Nanobody variants against an Acer S-protein homolog

The target is an S-protein homolog from Acer: MVAGSIFSGKTTIFIKNNFHSNANSLYVHCRSKDDDIGEHWLDVGQTIAWSFHENAWSTTLFHCYAQWGNQKKYFNAYEYEGTTKNCCVDKGRVTWVLEENGLRAIETNPEKKPQDQDEELTKLNWD

The starting nanobody, numbered sequentially along its chain, is: QVQLVESGGGLVQAGGSLRLSCAASGRTISKATVGWFRRAPGKEREFVATISADGGTTFYTDSVKGRFTISRDHAKNTVSLQMNSLRPEDTAVYYCAAHGGKPFYFDENFYDYWGQGTRVTVSA

A model of the two together, with the target as the first chain:
């Protein structure tokens, strides 16, 4: 009887190099079944972003690889039921902050005032 | 090869409005991410606004939020920047730029194609 709960809004993913050293560029490559975001080499402070609509089957998955020097990680930058669960109900934004201590996924709301706290969704360690 | 041409610059009083246009010759920009940048006299070029290829996602630098609107007209193969409530500090040469992929960027170094710029002067 209950209609399935499907998030149908546009979701934006940001990947930011938040290292404190430019000794290496931050390599990032993300893709889903339908979209290849491309290879990027980010200097400190640089950000890439992209938007998509969650598909009707709730199977959208963006799989990423990141490397900074010897630090490496495969991670899912977006999963409906995974690391970004409950993110992005409508026009949601996830910012992945990649830094020396790991990879943090933060839900950001563009309408929040700067002093309002963003929500950390998850934190991953480099391999 | 994409050639971008800006238009719509000029002189306007503070509080006024201008609409800038960016057109691509020879090819469509419908699959390109487009950004607007500006360079004030004596300053480095800075990000102003960007619009995704499908037109559904936009971002603005803080100083122009609520005053500027970037939009896309696929039929005319143009991207426009509507600038309202202009201030003297908005005085600059405005450039449009494009990158042929889906990601969008806030740093000018990721954009492959640039126009020559259009001058906007906002008098007090």
């Amino acid at each position: 009887m209950v209609a399935g709960s499907i998030f149908s809004g546009k979701t934006t993913i940001f990947i930011k190099n938040n290292f404190h050293s430019n000794a290496n560029s931050l390599y990032v490559h993300c893709r889903s079944k339908d979209d290849d975001i491309g290879e990027h080499w980010l200097d400190v402070g640089q950000t890439i972003a992209w938007s998509f609509h969650e598909n009707a089957w709730s199977t959208t998955l963006f799989h990423c690889y990141a490397q900074w020097g010897n630090q490496k990680k495969y991670f899912n930058a977006y999963e409906y039921e995974g690391t970004t669960k409950n993110c992005c109900v409508d026009k949601g934004r996830v910012t992945w902050v990649l830094e020396e201590n790991g990879l943090r996924a933060i839900e950001t709301n563009p309408e929040k005032k700067p002093q309002d706290q963003d929500e950390e969704l998850t934190k991953l360690n480099w391999d | 090869q994409v050639q971008l041409v800006e238009s719509g610059g000029g002189l306007v009083q503070a509080g006024g409005s201008l609409r800038l246009s960016c057109a691509a010759s020879g090819r469509t920009i419908s699959k390109a991410t487009v950004g607007w940048f500006r360079r004030a006299p004596g300053k480095e070029r800075e990000f102003v606004a960007t619009i995704s290829a499908d037109g559904g996602t936009t971002f603005y630098t803080d100083s122009v939020k609520g005053r500027f609107t970037i939009s896309r007209d696929h039929a005319k193969n143009t991207v426009s920047l509507q600038m309202n409530s202009l201030r003297p500090e908005d005085t600059a040469v405005y450039y449009c730029a494009a990158h042929g992929g889906k990601p969008f960027y806030f740093d000018e170094n990721f954009y492959d194609y640039w126009g020559q710029g259009t001058r906007v002067t906002v008098s007090a």

All structures and outcomes here are a model's predictions, and none has been checked by experiment.

What does F104→V do in the binder's CDR3 loop? Predicted binding is much weaker than for the starting design, which remains the reference. F104 rests against target A49 and W50 and makes a backbone-to-backbone hydrogen bond with A49, but with valine the model cannot place the binder reliably. Valine has the same backbone groups, so the likely cost in this setting is the ring's broad packing surface.

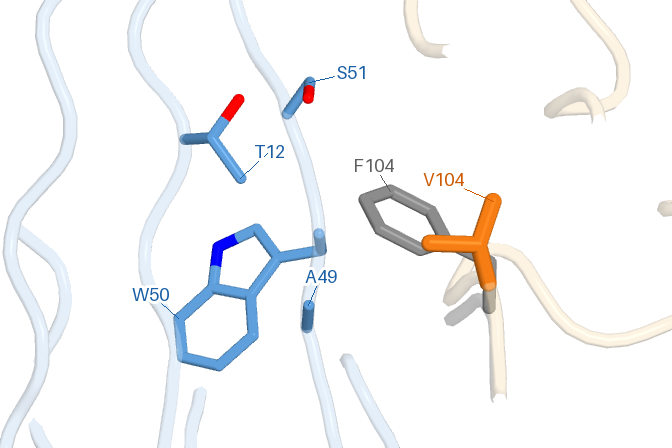
F104→V is overlaid on the reference pose, with the old side chain gray, the new one orange and target T12, A49, W50 and S51 blue. Only one of the repeated predictions is pictured each time, with dashes for its possible hydrogen bonds; the text follows the consensus of the predictions, so the two can differ.

How do Y105→L and F106→Y fare together in CDR3? This candidate scores far below the reference. Y105 lies against target H40 and I48 and hydrogen-bonds to H40, while F106 covers target F14 and T47. Leucine lacks the hydrogen-bonding hydroxyl, and tyrosine brings one to a largely nonpolar contact. Either could hurt, and no dependable pose emerges to tell them apart.

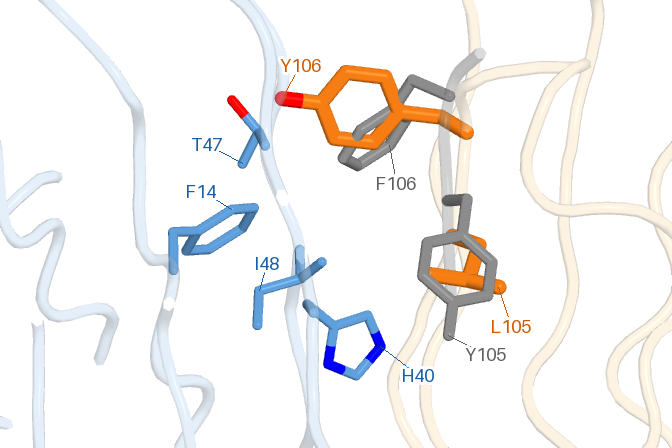
Y105→L and F106→Y are laid onto the reference pose beside target F14, H40, T47 and I48.

What if F104→V is paired with Y105→G? The candidate is predicted to bind worse, and its placement is uncertain. It gives up the rings that meet target A49, W50, H40 and I48, and glycine may also loosen the loop. The contacts do not explain why the drop is smaller than with F104→V alone.

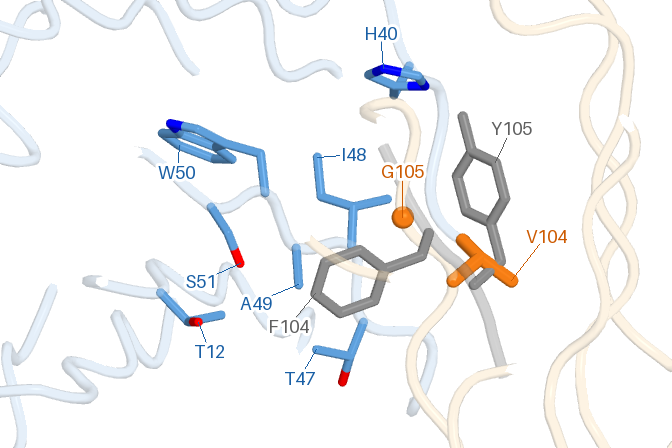
F104→V and Y105→G appear with target H40, I48, A49 and W50.

What follows from D107→Y, further along CDR3? By the model, the candidate is far less likely to bind. D107 hydrogen-bonds to target Q46, whereas the tyrosine version has no settled pose. A bulky ring may be a poor fit where a short polar side chain reaches the glutamine.

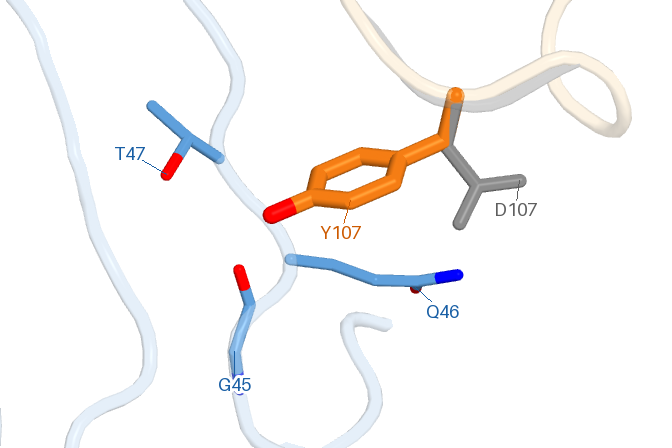
D107→Y is superimposed on the reference pose near target G45, Q46 and T47.

How does the CDR3 substitution K102→H compare? Predicted binding is weaker. K102 lies along target D35 and forms a salt bridge with it. Histidine is shorter and mostly uncharged at neutral pH, so it probably cannot supply that pairing, though the model offers no firm structure to confirm this.

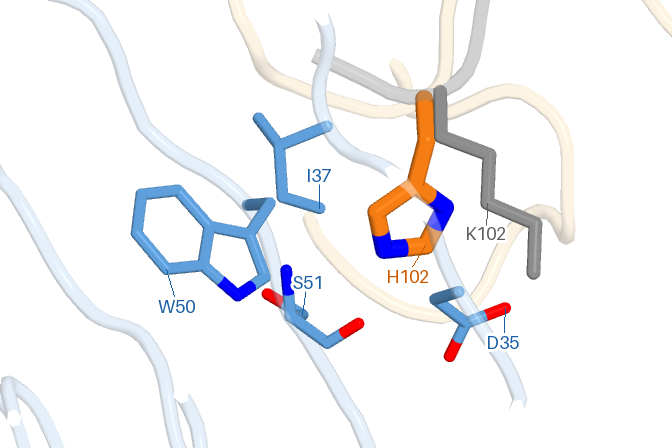
K102→H is set on the reference pose with target D35, I37, W50 and S51.

What is the effect of F59→E in CDR2? The candidate is predicted to bind better and becomes the reference. F59 leans on target F14 and R93. Glutamate keeps the contact with F14 and forms a salt bridge with R93, suggesting that a matching charge can repay the loss of a ring here.

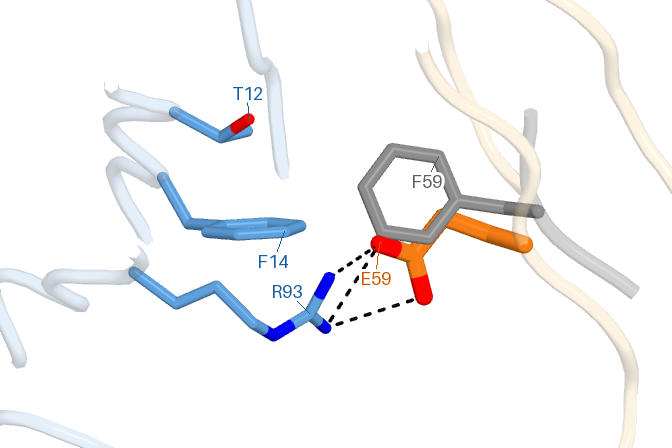
F59→E is shown with target T12, F14 and R93.

With E59 in place, what does F106→R do in CDR3? It is predicted to be very damaging, leaving no trustworthy pose. The binder loses the ring that sits on target F14 and T47. Arginine's charge is costly to shield from water, which probably makes it unsuited to this patch.

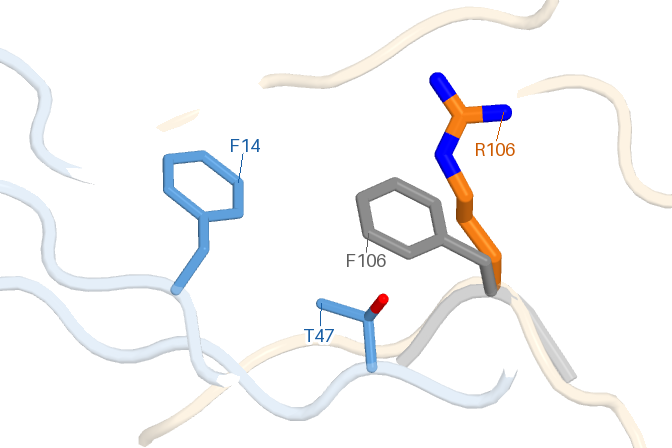
F106→R is overlaid on the reference pose next to target F14 and T47.

What happens when G56→D in CDR2 joins N109→E and F110→D in CDR3? The candidate scores far below the reference and cannot be positioned with confidence. G56 only grazes target K10 and N109 has no steady partner, but F110 rests on target L42 and Q46. Replacing that ring with a charge is a plausible cause, although the three substitutions are not separated.

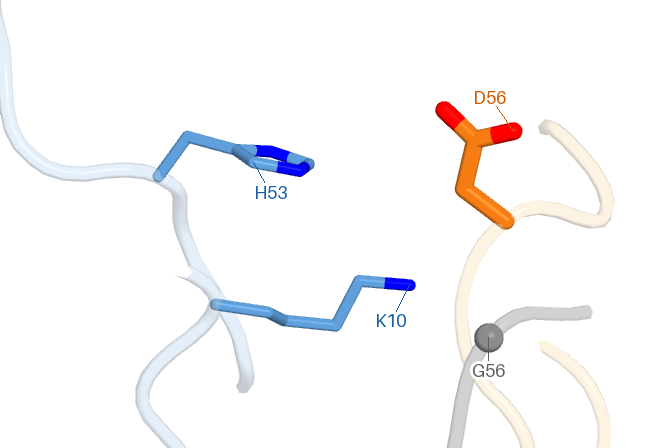
G56→D is drawn with target K10 and H53.

How does the binder respond to E59→V with F104→V? Predicted binding is much weaker, with no clear bound arrangement. Valine at 59 cannot form the salt bridge to target R93, and valine at 104 offers less surface to target T12, A49 and W50. Since F104→V alone is damaging in the starting design, the share due to position 59 is unknown.

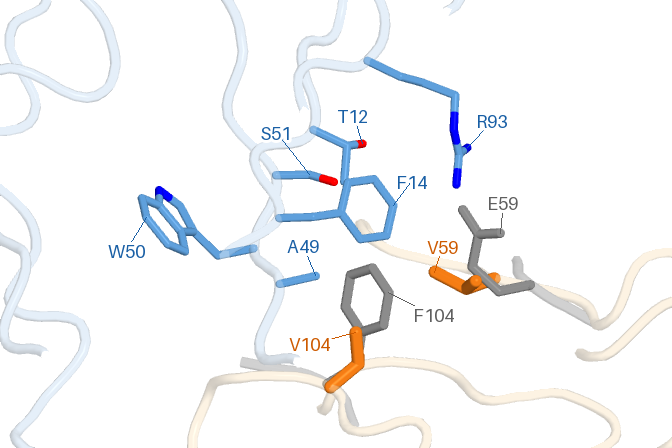
E59→V and F104→V appear among target T12, F14, A49, W50 and R93.

What about G56→D together with F110→T? This candidate is much less likely to bind, by the model, and its pose is unresolved. Threonine is probably too small to replace F110 against target L42 and Q46. Both candidates that remove this ring also carry D56, however, so they alone cannot assign the blame.

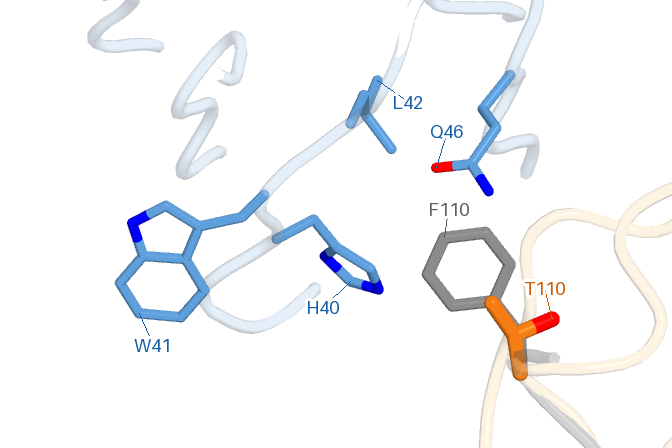
F110→T is laid onto the reference pose by target H40, W41, L42 and Q46.

What does P103→V bring to CDR3? Predicted binding is stronger, and this candidate is the new reference. Proline touches target I37, while valine settles against target H40 and I48. Elsewhere, binder T57 gains a hydrogen bond to target K10 and binder F106 reaches target A49, though binder F104 loses touch with target T12. A branched nonpolar side chain, free of proline's backbone constraint, may let the loop sit more snugly on the target's strands.

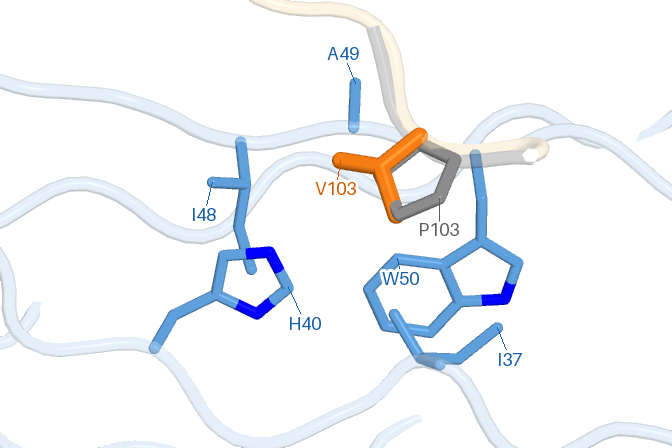
P103→V is shown with target I37, H40, I48, A49 and W50.

On this background, how do G56→D and F104→V fare? The pair is predicted to be advantageous, and both are carried forward. Where glycine only brushes target K10, D56 makes a backbone hydrogen bond to it and another hydrogen bond to target H53. V104 keeps both the packing and the backbone bond with target A49. Binder T57 and V103 now touch target W50, and T57 trades its bond to target K10 for one to the backbone of target S51, while binder K102 loses its salt bridge.

The new CDR2 contacts, perhaps helped by V103, may offset a valine that earlier backgrounds do not tolerate. The result also makes the loss of F110 the likelier problem in the earlier D56 candidates.

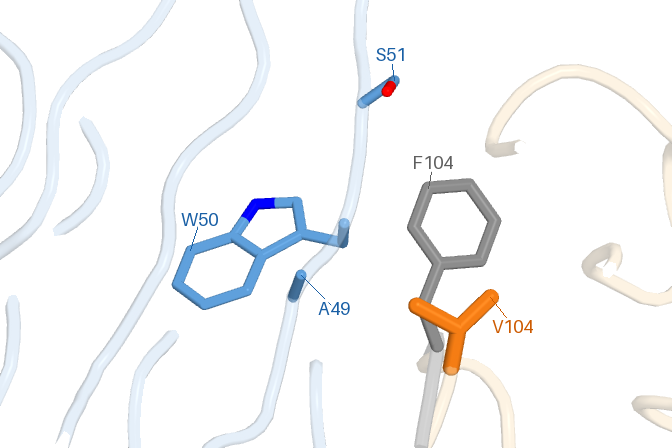
F104→V is drawn beside target A49, W50 and S51.

What if E59→F and V104→F return both binder positions to phenylalanine? The candidate scores above the reference and replaces it. F59 gives up the salt bridge but spreads over target T12, F14 and R93, and F104 adds target W50 to its contact with A49. Binder D56 exchanges its bond to target H53 for a salt bridge with target K10, and binder T57 turns back to K10, losing its W50 contact and S51 backbone bond. Broader packing may explain the gain, but neither ring can be credited separately, especially as glutamate is favored at 59 when compared alone.

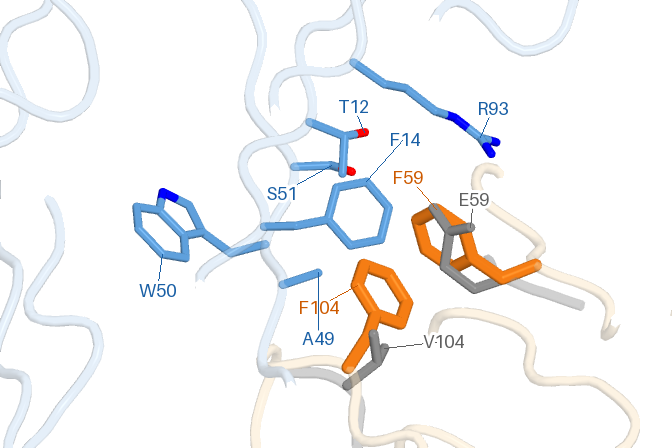
E59→F and V104→F appear with target T12, F14, A49, W50 and R93.

How do F59→R and F106→H compare with this reference? The candidate is predicted to bind far worse, and the model finds no convincing placement. Arginine at 59 would put a positive charge near target R93, while histidine at 106 offers a smaller, more polar ring to target F14, T47 and A49. Both could disturb the packing around F14.

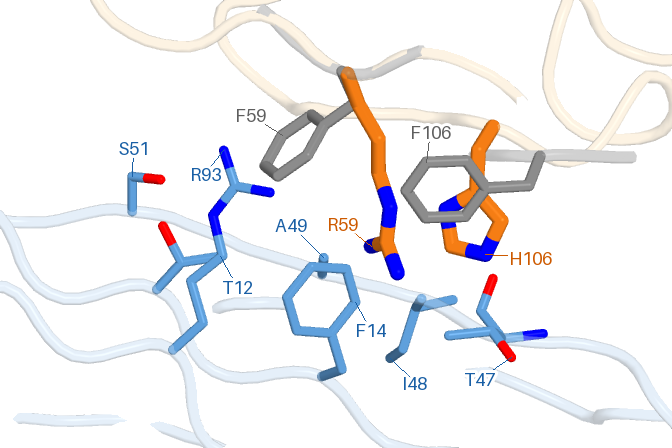
F59→R and F106→H are superimposed on the reference pose near target T12, F14, T47, A49 and R93.

What comes of D56→Q and T57→Q in CDR2? Predicted binding is much weaker. D56 holds target K10 through a salt bridge and a backbone hydrogen bond, whereas Q56 has no lasting contact. Q57 lies against target K10 and S51 but lacks threonine's hydrogen bond to the lysine. The longer, neutral side chains seem unable to reproduce these polar links.

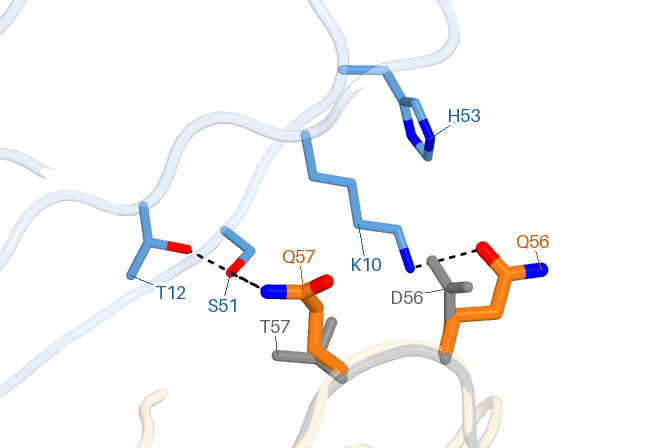
D56→Q and T57→Q are shown with target K10, T12, S51 and H53.

What is the result of T58→D in CDR2 with G101→N and D107→T in CDR3? The candidate is more likely to bind, by the model, and becomes the reference. D107 by now only rests against target Q46, whereas T107 hydrogen-bonds to it. Binder N109 also gains a bond to Q46, and binder F110 gains contact with target L42. T58 only skims target R93, and neither D58 nor the old or new residue at 101 has a steady partner. The contacts point to T107, though the other two could act indirectly.

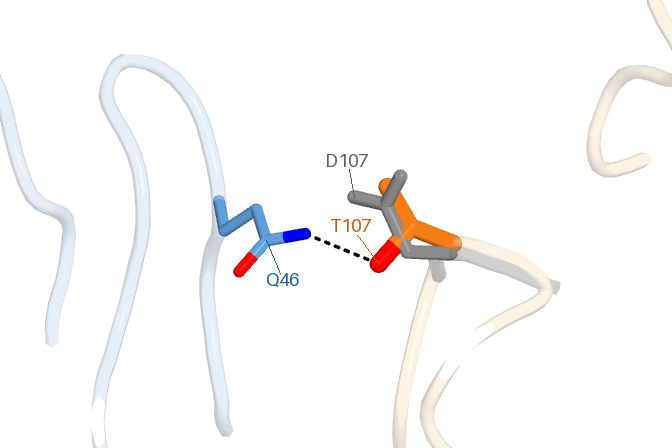
D107→T is drawn next to target Q46.

How do F104→Y and N109→Y fare in CDR3? The candidate scores below the reference. Y104 keeps the contacts with target A49 and W50 and adds target S51. Y109, however, hardly meets target Q46, and the hydrogen bonds to it from binder positions 107 and 109 both disappear. That loss is the likelier cause, although tyrosine at 104 is not tested alone.

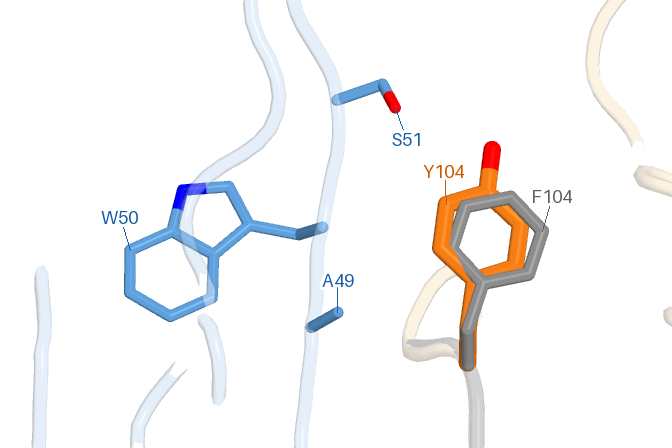
F104→Y appears with target A49, W50 and S51.

The best design overall carries G56→D, T58→D, G101→N, P103→V and D107→T, and is predicted to bind far better than the start, with a confidently modelled interface. Its sequence is: QVQLVESGGGLVQAGGSLRLSCAASGRTISKATVGWFRRAPGKEREFVATISADGDTDFYTDSVKGRFTISRDHAKNTVSLQMNSLRPEDTAVYYCAAHGNKVFYFTENFYDYWGQGTRVTVSA

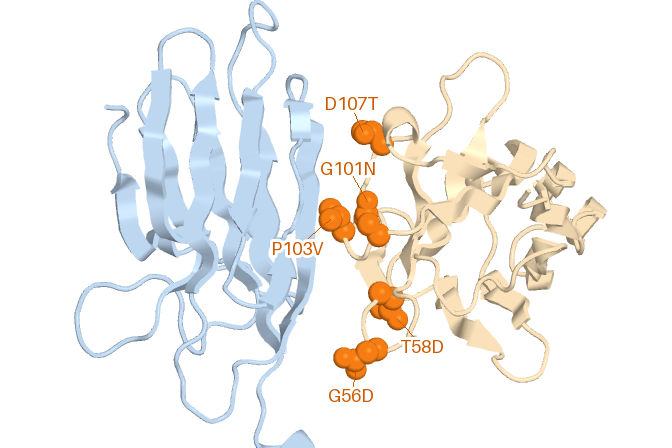
The whole final complex shows the target in pale blue and the binder in pale orange, with side chains that differ from the start as orange spheres.

The predictions favor a binder that lays nonpolar and aromatic CDR3 side chains across the target's strands. Binder V103 meets target I37, H40 and I48, and Y105 shares the last two while hydrogen-bonding to H40. Binder F106 covers target F14, T47 and A49, and F110 covers target L42 and Q46. Position 104 pairs its backbone with target A49, and phenylalanine is the safest choice there, since valine is accepted only alongside D56 and V103.

Around this core, the model prefers matched polar partners: binder K102 for target D35, the compact T107 and N109 for target Q46, and T57 for target K10. Aspartate at 56 is retained, though its link to K10 is not among the final design's main contacts. Position 59 can take either a ring or a glutamate against target F14 and R93. The predictions argue against arginine at 106, histidine at 102 and a bulky ring at 107. On the less certain evidence of combined substitutions, they also discourage losing the rings at 105 and 110, a positive charge at 59, glutamines at 56 and 57, and tyrosine at 109.